# Designing a minibinder for Macrococcus SigS

The target is the RNA polymerase sigma factor SigS from Macrococcus.

Target sequence: MFEETKNKYEKLIFHLIYKYHLTYDFDEFYQMALIKLWELDQSYDPNKTPNKDHYIYTKLKFFFIDEIRKLSKRNERFILMNDDIMYHNNHFNDSYDNLTLKEIKYYLSREEYQWLTLFLKGYSMKEIAADMKVSVSTIKKYKKNAQKKLTFFYHDY

Starting minibinder: SEDREILRELRRAALEMMEIIDRLYEELEKAGGGSDDYRPLLDLIQALDSILPAILRIVIWFFSDDD

Here is the predicted structure of the unmutated complex.
């Protein structure tokens, strides 16, 4: 039961460890993430959050952000020699945590991500609707929702 | 019409960047993540990931009205 959940989300955990520059202590962060994943799997309620992938992704992401904030505060009191620790102290900002490619598919719905992929391949709205076996109106809805979600995470300076 | 062709090229480039990033992550996973020996590959992946969001925002906003 949990082994199936571990296998499903293991690559997401790897990705978040890489994204947040935590490879200097990879085994520790991986074990911490597995414990958190087990807790999330036990607490998951499909009536409150119908998209399990989004729930797991969001909670794991905030777990790593919280751990990084703890590391940053602790490391401000010591001389830092490690580039990954300097990254945590100097670069991380809650307001500007951009989505990576791997995260986009967990953040968007399955249908929104499928639309995005086909759109990038150059398919027209009608071709996408035919491929996904839905109306063009439905595809326009997926597009609009994806645009709103991506606007939150992409901004200019 | 030239403006639209440039934007189509950017859309194709965004897809190619996504595929390259996926392949680079696959290589990192095969190498057994956690080794400092793979730091240059991780840095390349993160540099490409930092550019992709701006490209996607441009492509999605400028082409989404043409469908």
């Amino acid at each position: 039961m949990f082994e199936e959940t571990k296998n499903k989300y293991e690559k997401l955990i790897f990705h978040l460890i890489y994204k947040y520059h935590l490879t200097y202590d990879f085994d520790e962060f991986y074990q911490m993430a597995l414990i958190k994943l087990w807790e999330l799997d036990q607490s998951y309620d499909p009536n409150k959050t119908p998209n399990k992938d989004h729930y797991i992704y969001t909670k794991l992401k905030f777990f790593f952000i919280d751990e990084i904030r703890k590391l940053s505060k602790r490391n401000e009191r010591f001389i830092l020699m490690n580039d990954d620790i300097m990254y945590h102290n100097n670069h991380f900002n809650d307001s500007y945590d951009n989505l990576t490619l791997k995260e986009i598919k967990y953040y968007l719905s399955r249908e929104e991500y499928q639309w995005l992929t086909l759109f990038l391949k150059g398919y027209s709205m009608k071709e996408i609707a035919a491929d996904m076996k839905v109306s063009v109106s439905t595809i326009k809805k997926y597009k609009k929702n994806a645009q709103k979600k991506l606007t939150f995470f992409y901004h200019d300076y | 019409s030239e403006d639209r062709e440039i934007l189509r090229e950017l859309r194709r480039a965004a897809l190619e960047m996504m595929e390259i990033i996926d392949r680079l992550y696959e290589e990192l996973e095969k190498a057994g993540g956690g080794s400092d020996d793979y730091r240059p590959l991780l840095d390349l992946i993160q540099a490409l990931d930092s550019i992709l969001p701006a490209i996607l925002r441009i492509v999605i906003w400028f082409f989404s009205d043409d469908d």

All the structures and binding effects that follow are predicted by computation, and none has been measured.

1. What happens when the binder's proline 53, in helix 2, changes to aspartate? The candidate scores far above the starting design, which has no reliable predicted placement. Asp53 rests against target Asn98 and Tyr154, and hydrogen bonds to Tyr154 and the backbone of Leu99. Those bonds may help, as may removing a proline, which tends to kink a helix. This becomes the parent for further substitutions.

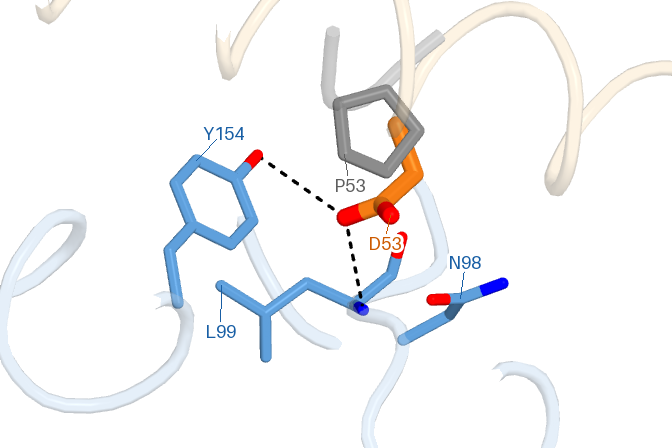
Proline 53 to aspartate near target Asn98, Leu99 and Tyr154, with the old side chain gray, the new one orange and target residues blue. Only one of the repeated predictions is pictured each time, with dashes for its possible hydrogen bonds; the description keeps to bonds found in a majority of the models.

2. How does leucine 28 to arginine, in helix 1, fare? It scores below the parent and is dropped. Leu28 has no consistent target contact, and Arg28 only grazes target Asp94. The binder shifts, losing its Glu29 salt bridge to target Lys11 and its Tyr38 packing on target Tyr18, which probably outweighs so faint a gain.

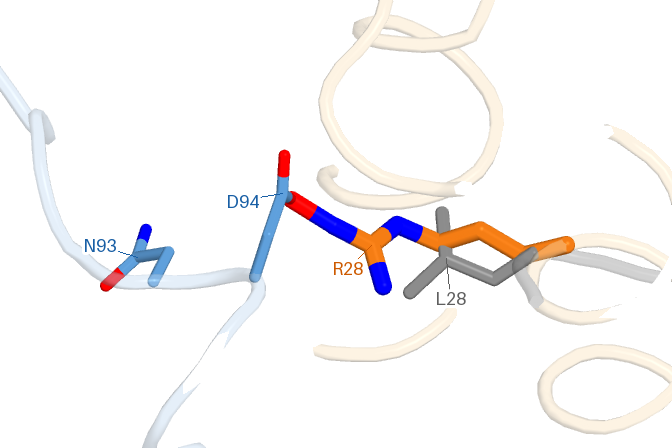
Leucine 28 to arginine near target Asn93 and Asp94, with the old binder laid onto the new pose.

3. What about arginine 11 to valine, alanine 47 to tryptophan and phenylalanine 63 to methionine together? This candidate lands far below the parent and has no dependable pose. In the parent, Arg11 in helix 1 lies against target Phe119 and Leu120, Ala47 in helix 2 makes no lasting contact, and the loop residue Phe63 brushes target Phe119 and Gln147. Arg11 has the most contact to lose, but this candidate cannot separate the effects.

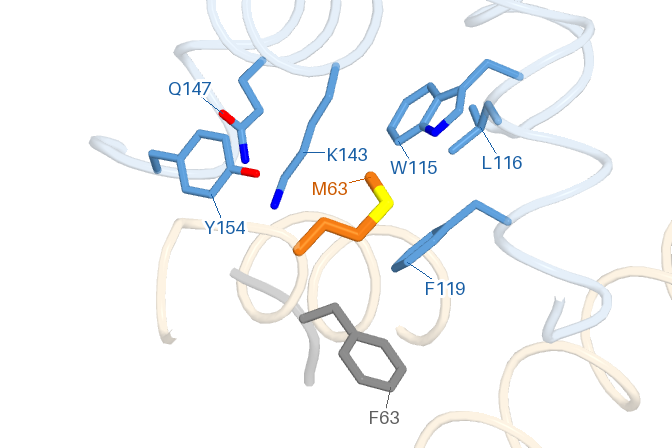
Phenylalanine 63 to methionine, with nearby target residues including Phe119 and Gln147.

4. What comes of alanine 14 to methionine, isoleucine 21 to valine and arginine 57 to lysine? The trio scores far below the parent, with no convincing placement. In helix 1, the parent's Ala14 touches target Leu120 and its Ile21 touches target Leu101. Arg57, in helix 2, leans on target Tyr154 and hydrogen bonds to its backbone. Crowding at 14, reduced packing at 21 or a lost bond at 57 could each contribute.

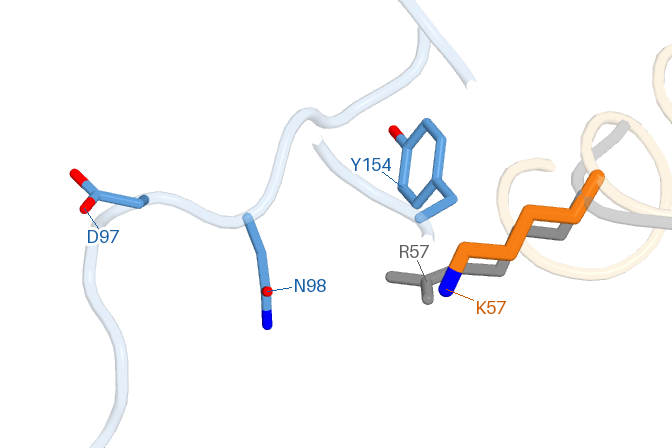
Arginine 57 to lysine beside target Asp97, Asn98 and Tyr154.

5. Does leucine 42 to isoleucine, in helix 2, matter? It scores level with the parent, which stays. Both hydrophobic side chains sit against target Tyr18. Binder Leu28 takes over from Tyr38 in touching that ring too, and binder Gln46 gains a hydrogen bond to target His21, with no evident net benefit.

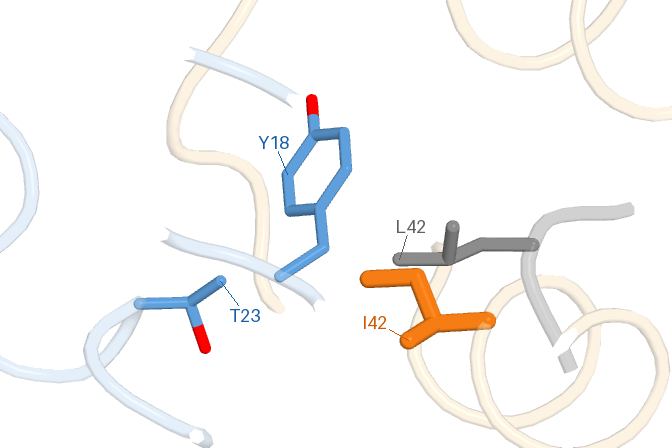
Leucine 42 to isoleucine next to target Tyr18 and Thr23.

6. What does aspartate 53 to methionine do? The candidate scores above the parent and replaces it. The aspartate's hydrogen bonds give way to packing against target Leu99, Thr100 and Ile104, a largely nonpolar patch that plausibly suits a flexible hydrophobic chain better. Binder Gly32 and Gly33 also gain backbone hydrogen bonds to target Tyr18, and binder Arg39 pairs with target Asp84, although the salt bridge to target Lys11 goes.

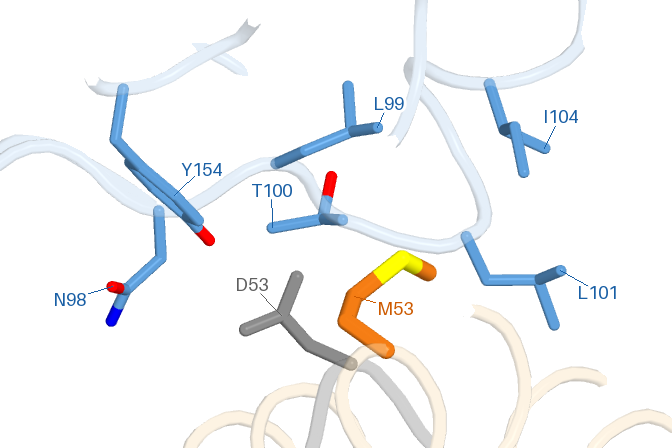
Aspartate 53 to methionine among target Asn98, Leu99, Thr100, Ile104 and Tyr154.

7. How about aspartate 49 to phenylalanine, one turn away in helix 2? It falls far below the parent. Asp49 rests on target Thr100 and hydrogen bonds to the backbone of Leu101, a bond that a phenyl ring cannot make. Phe49 meets target Phe153 instead, and the binder moves, losing helix 1 contacts with target His15, Leu101 and Lys102. The aspartate appears to hold both helices in position.

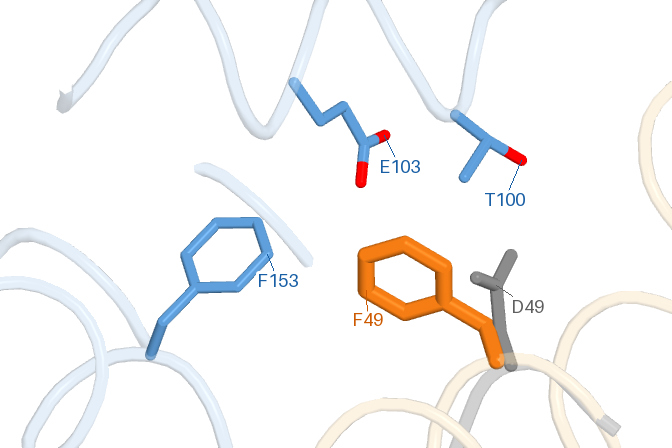
Aspartate 49 to phenylalanine near target Thr100, Glu103 and Phe153, with the old binder laid onto the new pose.

8. What is the effect of serine 50 to proline, also in helix 2? The candidate scores about even with the parent and is not kept. Ser50 only skims target Asn98, and Pro50 makes no regular contact, so little is at stake directly. The contacts do not explain why this helix tolerates a proline here.

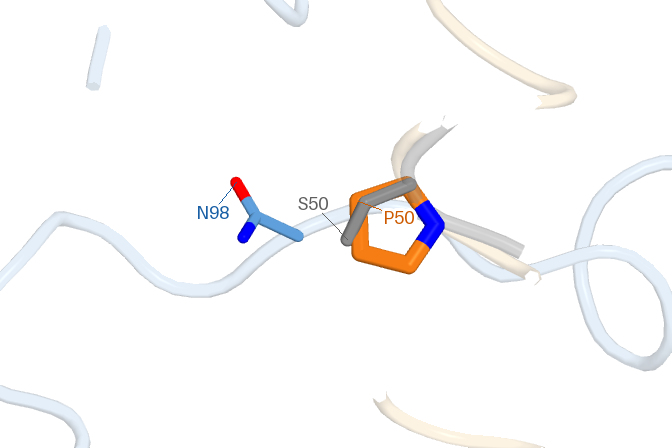
Serine 50 to proline beside target Asn98.

9. Where does tyrosine 25 to phenylalanine, in helix 1, end up? It scores below the parent. Tyr25 lies against target His15 and Lys102, whereas Phe25 keeps His15 but trades Lys102 for Tyr18. Hydrogen bonds from binder Gly33 to target Tyr18 and from binder Gln46 to the backbone of target Lys19 also disappear. The hydroxyl may help orient the ring, though it makes no predicted bond to the target in this parent.

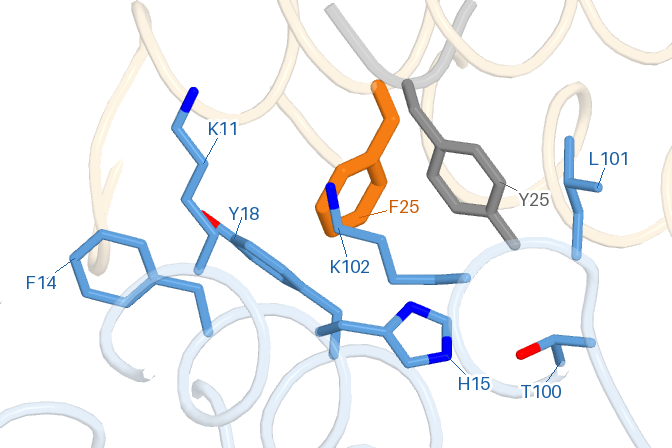
Tyrosine 25 to phenylalanine, with surrounding target residues including His15, Tyr18 and Lys102.

10. What follows from arginine 39 to phenylalanine, isoleucine 60 to glutamate and aspartate 65 to glycine? Together they score far below the parent and leave the pose uncertain. In the parent's helix 2, Arg39 forms a salt bridge with target Asp84, and Ile60 nestles against target Trp115, Leu116 and Gln147. The loop residue Asp65 hardly reaches target Met125. Losing an ion pair and putting charge on a mostly hydrophobic surface are both plausible causes.

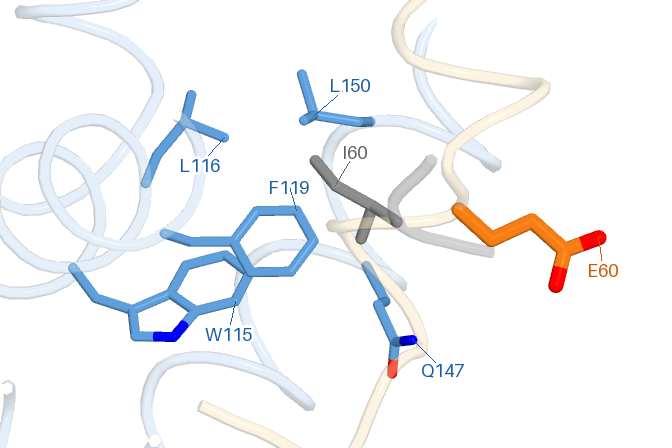
Isoleucine 60 to glutamate near target Trp115, Leu116 and Gln147, with the variant laid onto the parent's pose.

11. How does helix 1 respond to arginine 11 to histidine, arginine 12 to isoleucine and aspartate 22 to tyrosine? The result is far below the parent, with no trustworthy placement. The parent's Arg11 packs against target Phe119 and Leu120 and now also hydrogen bonds to the Phe119 backbone. Arg12 and Asp22 merely graze target Leu120 and Leu101, respectively. Histidine may be too short to replace Arg11, but the other substitutions could share the blame.

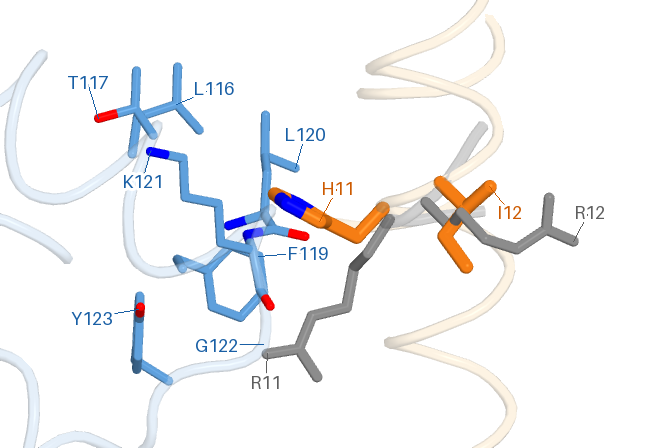
Arginine 11 to histidine and arginine 12 to isoleucine near target Phe119, Leu120 and Lys121, with the variant laid onto the parent's pose.

12. What about aspartate 65 to tryptophan, in the binder's tail? It scores much the same as the parent, which is retained. The faint contact with target Met125 vanishes, and the large ring finds no steady partner. This position seems to lie outside the working interface.

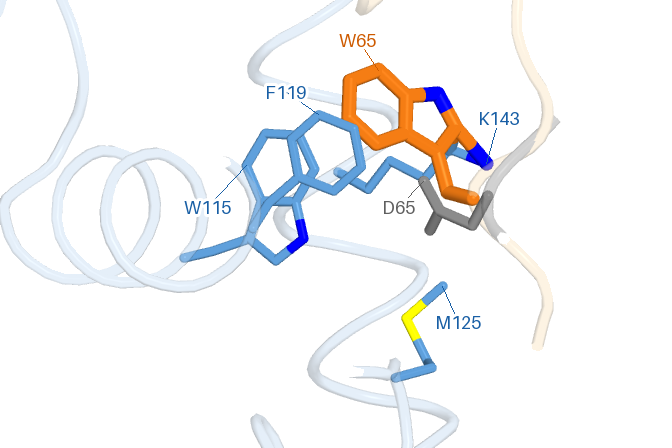
Aspartate 65 to tryptophan near target Trp115, Phe119, Met125 and Lys143.

13. What does arginine 11 to valine do alone? This candidate scores far below the parent. Val11 still touches target Leu120, but loses both the packing and the hydrogen bond at Phe119. Further along helix 1, Ala14, Leu15 and Tyr25 lose contact with target Leu120, Lys121 and His15, respectively. Arginine's long chain and polar tip seem to anchor this helix, which may also account for candidate 3.

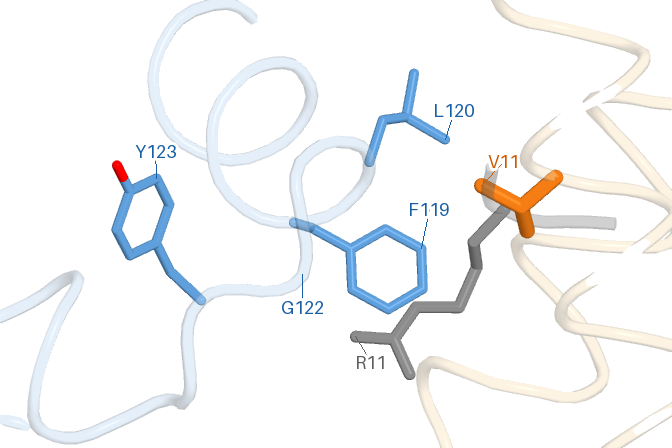
Arginine 11 to valine beside target Phe119, Leu120, Gly122 and Tyr123.

14. How does tyrosine 38 to tryptophan, in helix 2, compare? It roughly ties with the parent and is set aside. Tyr38 touches target Tyr18 and Thr23 and hydrogen bonds to Thr23, while Trp38 holds none of these contacts. Either they add little, or new packing by binder Asp49 and Met53 on target Leu101 compensates.

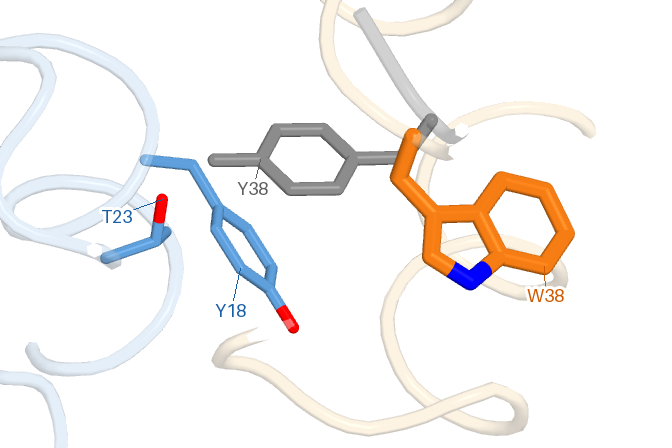
Tyrosine 38 to tryptophan near target Tyr18 and Thr23.

15. What happens with arginine 11 to tryptophan? The candidate comes in far below the parent and cannot be placed with confidence. Since both a small and a large hydrophobic residue fare poorly here, size alone is unlikely to be the issue. The site probably needs arginine's flexible reach and its hydrogen bond to the backbone of target Phe119.

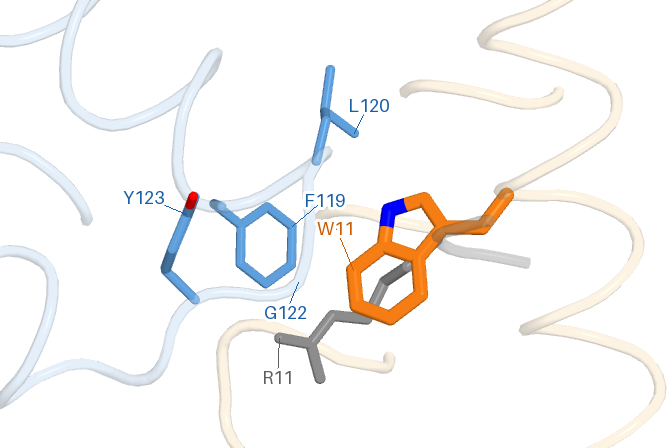
Arginine 11 to tryptophan beside target Phe119, Leu120, Gly122 and Tyr123.

16. And tyrosine 38 to phenylalanine? It scores on a par with the parent, which stays. Like tryptophan, Phe38 gives up the contacts with target Tyr18 and Thr23. Other contacts come and go, including a restored salt bridge from binder Glu29 to target Lys11. The hydrogen bond to Thr23 looks dispensable.

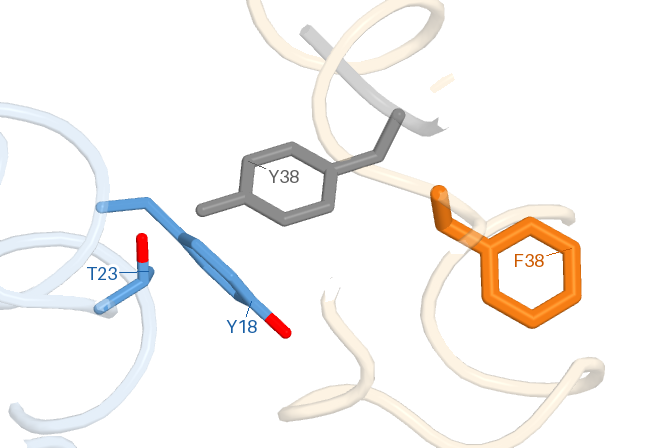
Tyrosine 38 to phenylalanine near target Tyr18 and Thr23.

17. What results from leucine 28 to arginine, glutamate 29 to aspartate and leucine 42 to asparagine? The combination scores above the parent and is kept. In this parent, Leu28 touches target Tyr18; Arg28 preserves that packing and adds a hydrogen bond to target His15 and a backbone one to Tyr18. Position 29, also in helix 1, exchanges a salt bridge with target Lys102 for glancing contacts. In helix 2, position 42 moves from target His21 to Tyr18, where Asn42 packs and hydrogen bonds to the backbone. Binder Tyr25 also gains bonds to the backbone of target Leu101 and Lys102. This polar network may explain the gain, but no single substitution can be credited. Arg28 alone scored below an earlier parent, so its setting seems to matter.

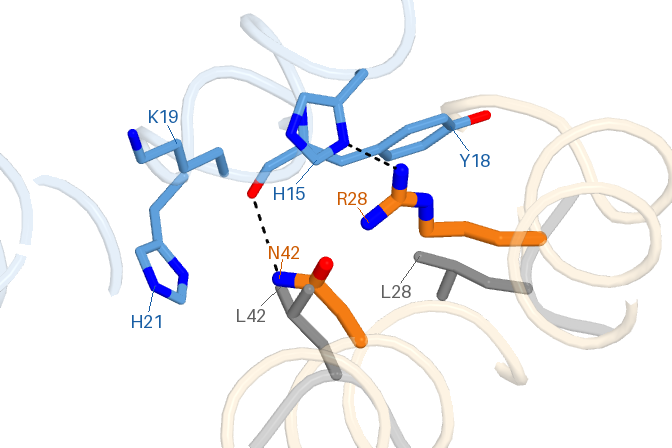
Leucine 42 to asparagine and leucine 28 to arginine around target His15, Tyr18, Lys19 and His21.

Candidate 17 is the best design overall, scoring far above the start with a confidently predicted interface. It differs from the start at Arg28, Asp29, Asn42 and Met53.

Final minibinder: SEDREILRELRRAALEMMEIIDRLYEERDKAGGGSDDYRPLNDLIQALDSILMAILRIVIWFFSDDD

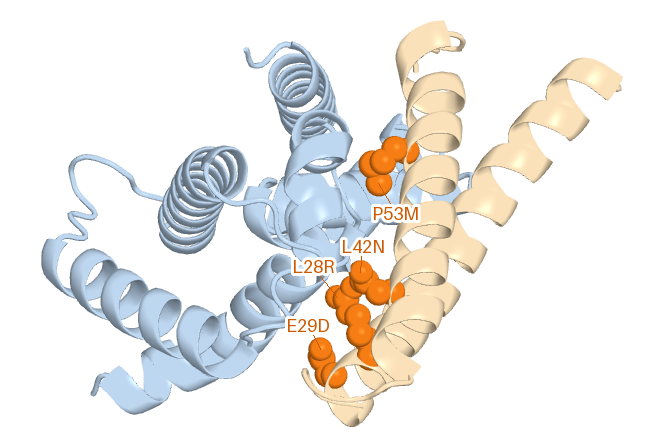
The whole final complex, with the target pale blue, the binder pale orange and side chains that differ from the start as orange spheres.

For this target, the predictions favor hydrophobic packing held in place by hydrogen bonds to the target's backbone. Single substitutions give the clearest support for four binder positions: arginine at 11 to reach target Phe119, aspartate at 49 to bond with target Leu101, tyrosine at 25 beside target His15 and Lys102, and methionine at 53 against target Leu99, Thr100 and Ile104.

Around these, the modelled interface uses nonpolar side chains. Binder Ala14, Leu15, Met18 and Leu56 cover target Leu120; binder Ile21 and Leu52 meet target Leu101; and binder Val59, Ile60 and Trp61 extend across target Leu116, Phe119 and Gln147. Binder Asp22, Glu26 and Arg39 pair with target Lys105, Lys11 and Asp84, respectively, while binder Arg28 and Asn42 are favored at target Tyr18 as a set with Asp29. These contacts have less individual support.

The predictions argue against valine or tryptophan at binder position 11, phenylalanine at 25 or 49, and proline at 53, and more tentatively against charge at 60. Positions 38, 50 and 65 tolerate the single substitutions tried, but show no predicted gain from them.